Side-chain replacements in a nanobody against a putative Acidithiobacillus ferredoxin

The target is a putative ferredoxin from Acidithiobacillus, with the sequence: MGLVQFISPRIGGDWSMSCRNHQSISLLKMARMWNVPLPVQCRKGLCGTCAVRVTPQGKQQQLCLSAFERQTLRCLGKLPAVLDSEGQKPWKGPYWRLACQCIVGTGDQFFVAF

The starting nanobody has the sequence: EVQLVESGGGLVQPGGSLTLSCAASGSTFIKYNMAWYRQAPGKKRELVAGISNDGMIIYMDSVKGRFTISRDNAKNSVYLQMNSLRAEDTAVYYCAAIDYTDDVPTFYWGQGTLVTVSS

Backbone model:
């Protein structure tokens, strides 16, 4: 079961939430289902995505960005050099992710700021 | 077009408990994600807890461990068990039904039930 905590200073009042699910779901779908006010969509509107800052909690995770996500984040100025190549990378800190590309699966814990 | 009626609000002392109920009518209940929101005076309405039609549960971090959401599809009802209540939980609590079938959610709201936590 996945667990996500959304935190944003951009919404009225301070709020955060934890969610759990039985199956994999993107951060974007989770946010839409519960009316989490993610920022405006990227200019190109691809997958309806807003970039959010995601930190894995607990055990070490690996990250493999698609070429699409890398290109989009690069255009936004949000892609660190360590992630700017193909292949699996250690997910050791907060990275920008496209909410539609970040999947919450069983055992995942994410802290999501926007 | 689902209709929602909340009940169970009232005045309670800090540390006390209440159970809120929300009865749904007028549409097929099992397709909706259900949620409780609250709005304190001068504040924006905020999500407290949600339960999806396929069993995903979400809590606002400040209520996790104190509040429990559940649904009974046979009774077309959703519940919020509120324990260890604090003054900051004082708000009007709204039941929401969320139609997510189009990936753009449509929200249906009840009229609200007042919860006051005071000495």
């Amino acid at each position: 079961m996945g667990l996500v905590q959304f935190i944003s200073p951009r919404i009225g009042g301070d709020w955060s939430m934890s969610c759990r699910n039985h199956q994999s779901i993107s951060l974007l779908k989770m946010a839409r289902m519960w009316n989490v006010p993610l920022p405006v969509q990227c200019r190109k509107g691809l997958c309806g995505t807003c970039a959010v800052r995601v930190t894995p909690q607990g055990k070490q995770q690996q990250l493999c960005l698609s070429a699409f996500e890398r290109q989009t984040l690069r255009c936004l100025g949000k892609l660190p050099a360590v992630l700017d190549s193909e292949g699996q990378k250690p997910w050791k800190g907060p990275y920008w992710r496209l909410a539609c590309q970040c999947i919450v699966g069983t055992g995942d814990q994410f802290f999501v700021a926007f | 077009e689902v209709q929602l009626v909340e009940s169970g609000g009232g005045l309670v002392q800090p540390g006390g408990s209440l159970t809120l109920s929300c009865a749904a009518s007028g549409s097929t209940f099992i397709k909706y994600n259900m949620a409780w929101y609250r709005q304190a005076p001068g504040k924006k309405r905020e999500l407290v807890a949600g339960i999806s039609n396929d069993g995903m549960i979400i809590y606002m971090d400040s209520v996790k461990g104190r509040f429990t959401i559940s649904r009974d599809n046979a009774k077309n009802s959703v519940y919020l068990q509120m324990n260890s209540l604090r003054a900051e939980d004082t708000a009007v609590y709204y039941c929401a039904a969320i139609d997510y079938t189009d990936d753009v959610p449509t929200f249906y709201w009840g009229q609200g039930t007042l919860v006051t936590v005071s000495s």

All structures and changes in binding described here come from a computational assessment of predicted interfaces, and none is measured.

The first design carries P105R in CDR3 of the binder (numbered sequentially along the chain) and is predicted to be damaging relative to the starting nanobody. A rigid proline gives way to a flexible, positively charged arginine, but neither molecule is placed reliably on the target, so no contact explains the loss.

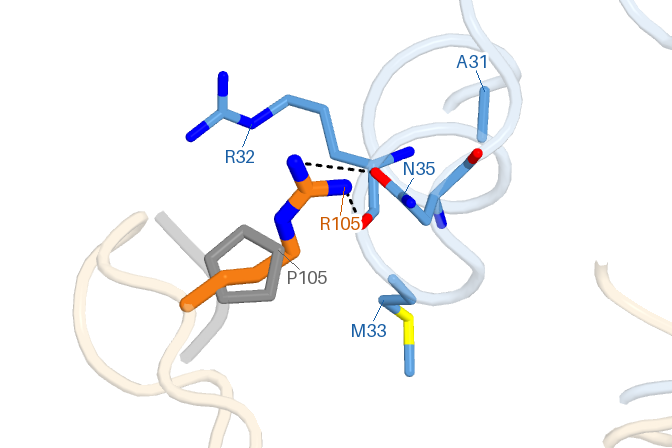
P105R is shown with target A31, R32, M33 and N35, with the old side chain in gray, the new one in orange and target residues in blue. These views use one predicted model apiece and draw its polar contacts as dashes; the text goes by what most predictions agree on, which may be fewer bonds.

D54T/M56Q/P105K also makes the starting nanobody less likely to bind, by the model. CDR2 loses a negative charge and a hydrophobic side chain, while CDR3 gains a lysine. The binding mode remains uncertain.

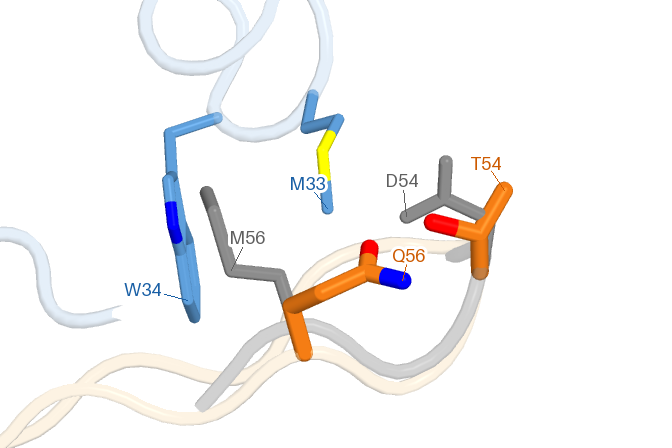
M56Q and D54T are shown with target M33 and W34, with the old binder superimposed on the new pose.

S52D/I98T/F107G gives a predicted loss. It adds an acid to CDR2 and removes hydrophobic bulk from CDR3, again without a dependable complex to interpret. The starting nanobody remains the current lead.

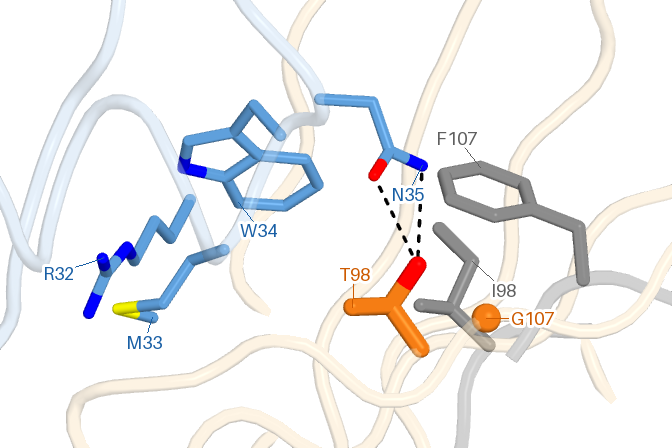
I98T and F107G are shown with target R32, M33, W34 and N35.

N33L/I57L/P105R is predicted to be strongly advantageous, and a defined interface appears. In CDR1, binder L33 rests against target M33 and W34, a hydrophobic pair that plausibly suits leucine better than asparagine. In CDR2, binder L57 forms a main-chain hydrogen bond with the backbone of target R20. Binder R105 hydrogen-bonds to the backbone of target R32 and to target N35, against which it also lies. Since P105R alone is a predicted loss, any benefit from it seems to depend on its companions. All three replacements are carried forward in the current lead.

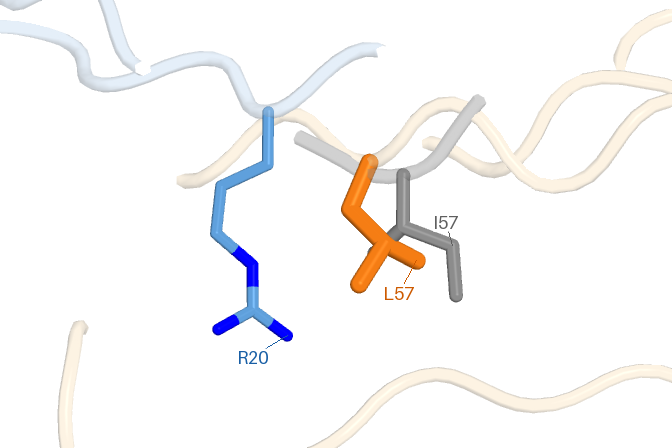
I57L is shown with target R20.

M56L, in CDR2, brings a large predicted loss. The methionine contacts target C19, N21, M33 and W34. Leucine keeps target C19 and M33 but exchanges N21 and W34 for S18 and M30, and binder R105 loses its hydrogen bond to target N35. Both side chains are hydrophobic, so the site probably favors the reach and flexibility of unbranched methionine.

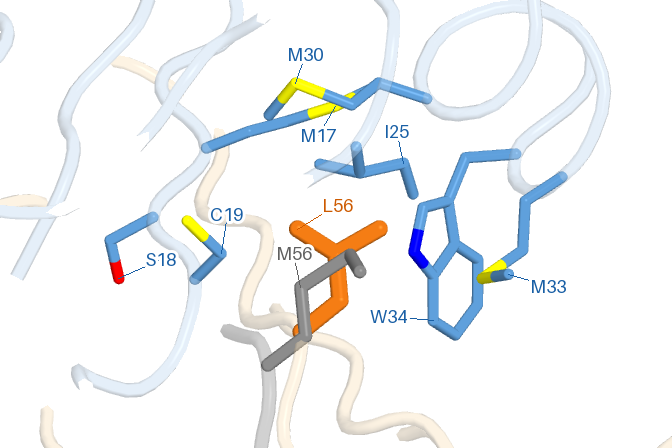
M56L is shown with target residues including S18, C19, M30, M33 and W34.

With L33N/S52R/R105Q, the nanobody is far less likely to bind, by the model, and has no reliable placement. The design removes the leucine that meets target M33 and W34 and the arginine that bonds to target R32 and N35. It also puts a long, charged side chain where binder S52 only grazes target W34. Any of these could contribute.

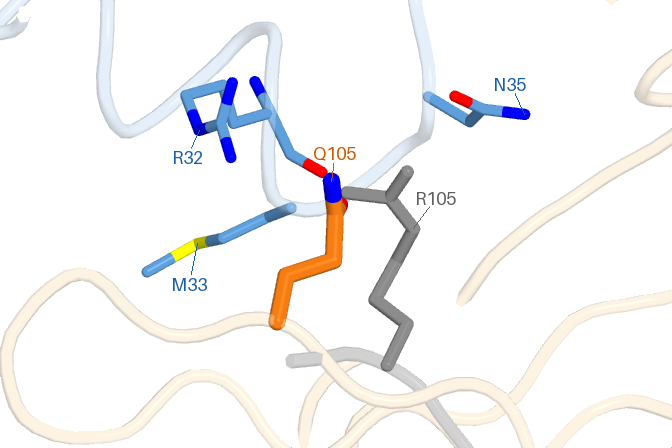
R105Q is shown with target R32, M33 and N35.

L33N alone is predicted to be severely damaging. This single reversion is enough to leave the complex undefined, even with binder L57 and R105 present. Asparagine is close to leucine in size but polar, which suggests that the interface depends on nonpolar contact with target M33 and W34.

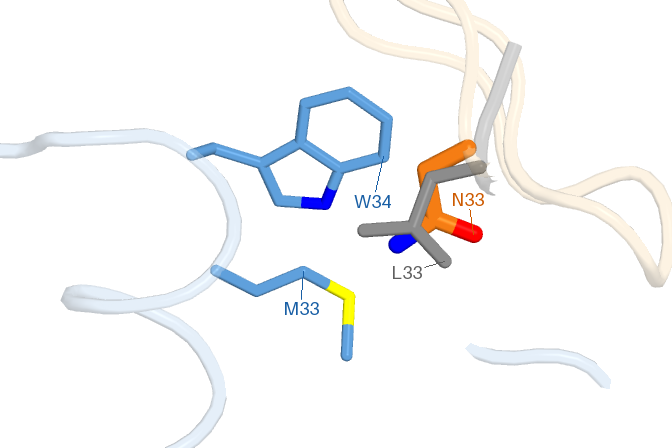
L33N is shown with target M33 and W34.

I51F/I58Q/D103E produces a large predicted loss, with no trustworthy binding mode. In the current lead, binder I51 brushes target W34, binder I58 lies against target M17, C19 and W34, and binder D103 forms a salt bridge with target R32. A polar glutamine in that hydrophobic patch is a plausible cause, although its effect cannot be separated from those of the bulkier phenylalanine and the longer acid.

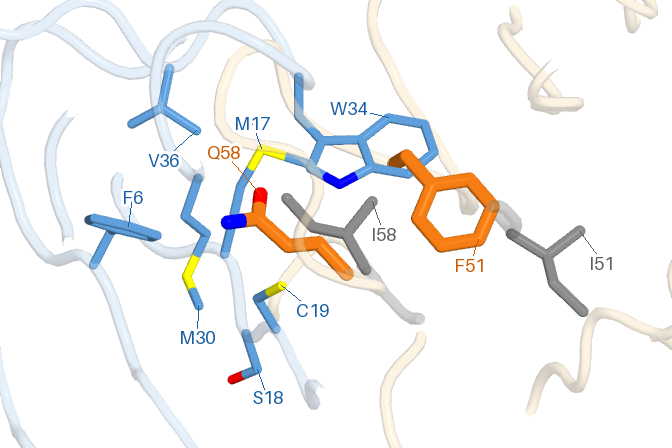
I58Q and I51F are superimposed on the earlier pose, with target residues including M17, C19 and W34.

Y59W, in CDR2, makes the nanobody more likely to bind, by the model. The backbone hydrogen bond to target S18 persists, and the larger indole ring adds packing against target L3, S18 and R20. Elsewhere, binder D61 gains a hydrogen bond to the backbone of target M17, and the backbone of binder D103 gains one to target R32. Fuller coverage of the target's strand surface probably underlies the gain. This design becomes the current lead.

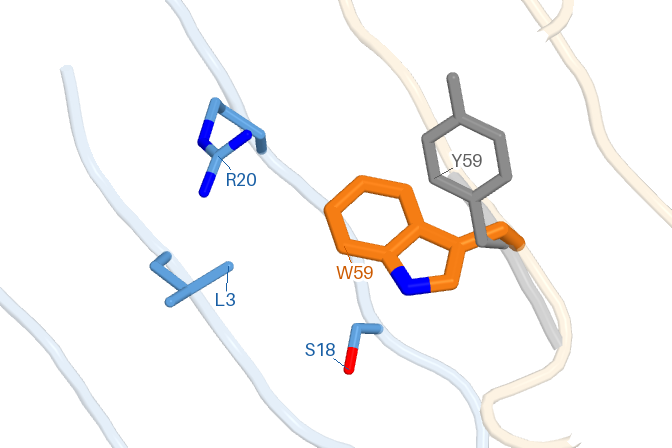
Y59W is shown with target L3, S18 and R20.

D103Y, in CDR3, is predicted to be damaging. The aspartate holds target R32 through a salt bridge, packing and a hydrogen bond from its own backbone, whereas tyrosine makes only glancing contact. Binder M56 also loses its packing against target W34. An aromatic ring appears to be a poor substitute for a negative charge beside this arginine.

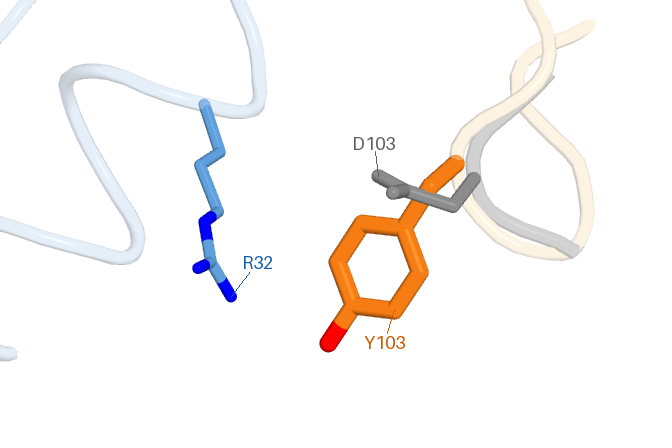
D103Y is shown with target R32, with the old binder superimposed on the new pose.

For G50D, in CDR2, the outcome is a large predicted loss. The glycine lies just within reach of target W34, and with aspartate there the model no longer settles on a complex. There may be little room for a side chain, and burying a carboxylate beside the tryptophan would be costly.

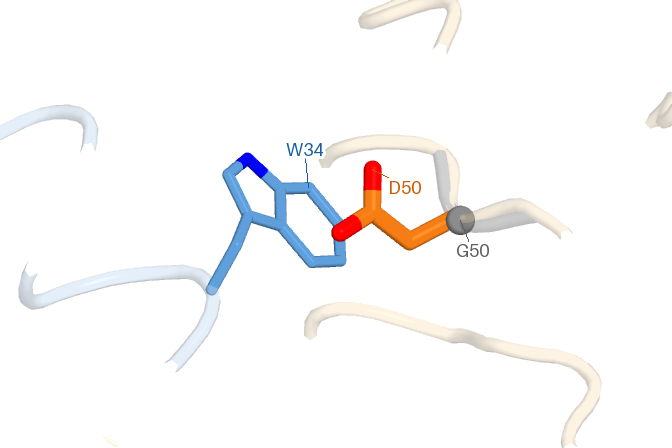
G50D is superimposed on the earlier pose, with target W34.

G55Q/L57I/R105G is much less likely to bind, by the model. Binder positions 55 and 57 keep their backbone hydrogen bonds to target H22 and R20, and binder M56 gains contact with target I25. Glycine at 105, however, keeps none of the arginine's interactions with target R32 and N35. Binder D103 also stops packing against target R32, and binder D61 loses its bond to target M17. Removal of the arginine is the likeliest cause, though it is not isolated here.

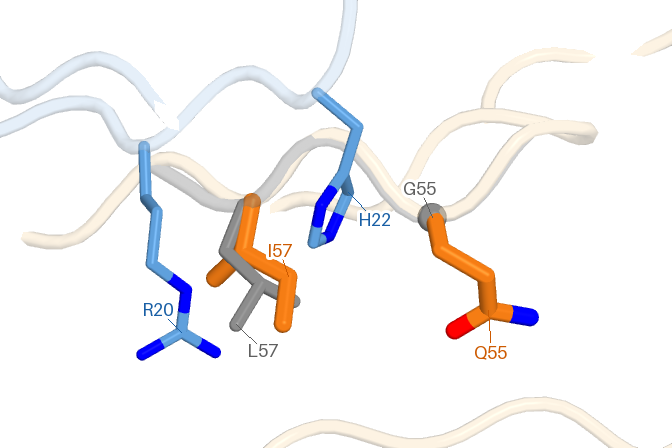
L57I and G55Q are shown with target R20 and H22.

L33F results in a predicted loss. Phenylalanine still meets target M33 and W34, but the hydrogen bonds from binder D61 to target M17 and from the binder D103 backbone to target R32 disappear. The larger ring may slightly alter how the nanobody sits. The loss is milder than with asparagine, consistent with a site that needs hydrophobicity first and prefers the size of leucine.

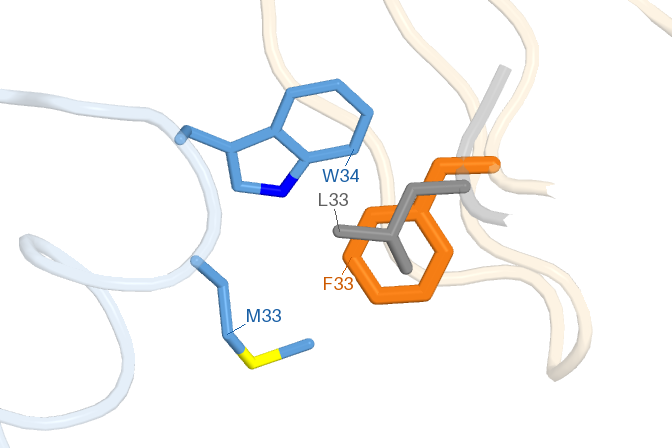
L33F is shown with target M33 and W34.

G50L/I58V/R105L is predicted to be highly damaging and leaves the binding mode unresolved. It adds bulk beside target W34, shortens the isoleucine that contacts target C19 and W34, and removes the side chain that hydrogen-bonds to target R32 and N35. The share of each replacement is unknown.

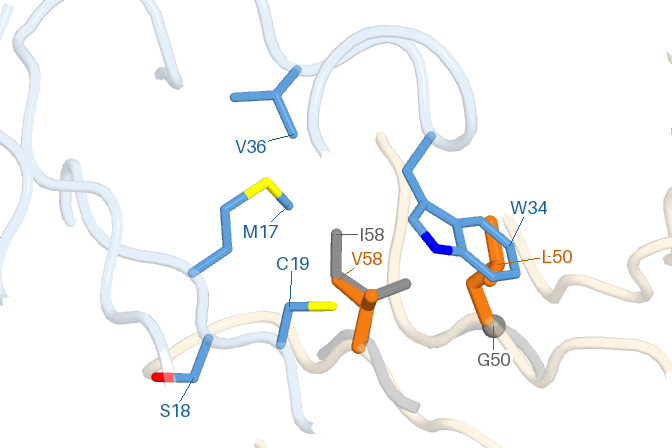
I58V and G50L are superimposed on the earlier pose, with target residues including M17, C19 and W34.

D103Q leaves the nanobody less likely to bind, by the model. Unlike the aspartate paired with target R32, glutamine makes no persistent contact. Binder M56 also loses target C19 and W34, and binder D61 loses its bond to target M17. With both an amide and an aromatic ring falling short, the negative charge is probably what matters at this position.

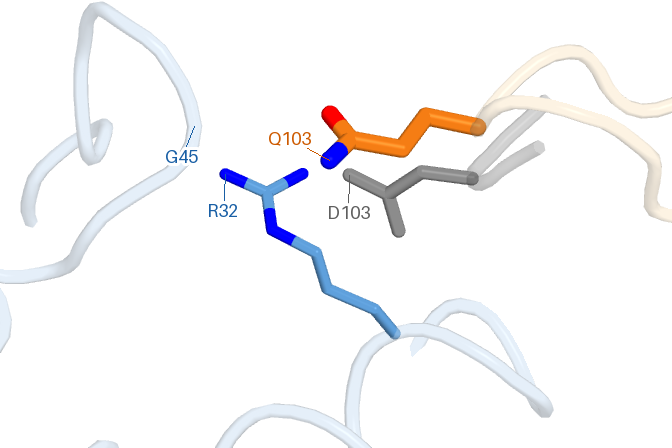
D103Q is shown with target R32 and G45.

M56F/D103M/R105T gives a large predicted loss, and the nanobody can no longer be placed with confidence. A rigid ring takes the place of the methionine beside target M33 and W34, while CDR3 loses both charged residues that engage target R32. Disturbing both regions together may leave too little to orient the binder.

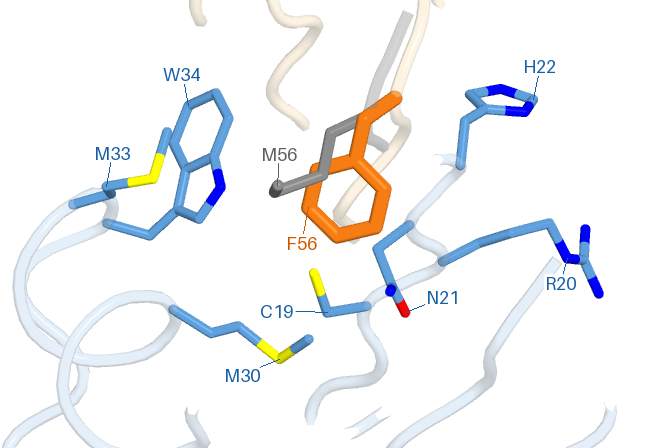
M56F is superimposed on the earlier pose, with target residues including C19, N21, M33 and W34.

G55T/M56F/W59H is predicted to be strongly damaging. The nanobody shifts, and all three new residues only skim the target. The backbone hydrogen bonds from binder L57 to target R20 and from binder D61 to target S16 are lost, as is the packing of binder I58 against target C19. Binder R105 gains a bond to the backbone of target M33, but binder D61 now lies near the like-charged target D14. Together, the replacements seem to break the pairing of CDR2 with the target strand.

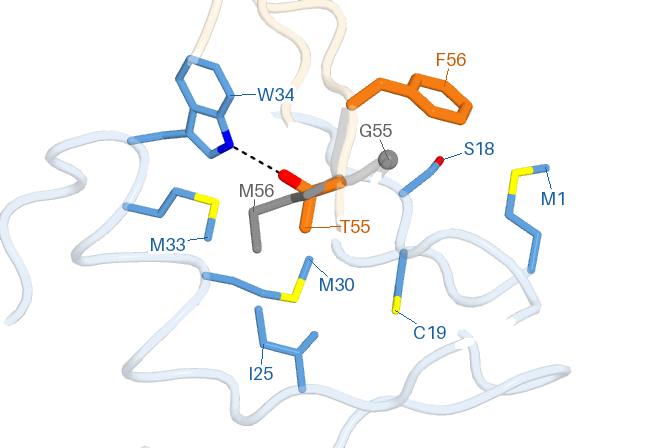
M56F and G55T are shown with target residues including S18, C19, M33 and W34, with the old binder superimposed on the new pose.

The best design overall is N33L/I57L/Y59W/P105R, which has a confidently predicted interface and is far more likely to bind, by the model, than the starting nanobody. Its sequence is: EVQLVESGGGLVQPGGSLTLSCAASGSTFIKYLMAWYRQAPGKKRELVAGISNDGMLIWMDSVKGRFTISRDNAKNSVYLQMNSLRAEDTAVYYCAAIDYTDDVRTFYWGQGTLVTVSS

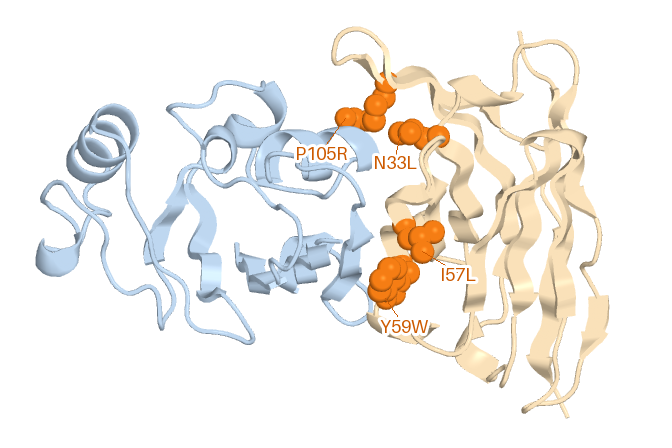
The whole final complex is shown with the target in pale blue, the binder in pale orange and the side chains that differ from the start as orange spheres.

The predictions favor a binder that pairs its backbone with the target strand from S16 to R20, through binder L57, W59 and D61, with flanking backbone bonds from binder G55 to target H22 and from binder S62 to target D14. Tryptophan is preferred to tyrosine at binder position 59, where it also covers target L3, and binder D61 adds hydrogen bonds to target Q5, S16 and S18. Around target C19, M33 and W34, they favor closely fitted hydrophobic side chains on the binder: leucine at 33, methionine at 56 and, less certainly, isoleucine at 58. At target R32 and N35, they favor aspartate at binder position 103 and arginine at 105, although support for the arginine comes only from its contacts and from combined replacements. The binder changes to avoid, by the model, are polarity or extra bulk at 33, leucine and possibly phenylalanine at 56, loss of the charge at 103, and an acid, or perhaps any large side chain, in place of G50.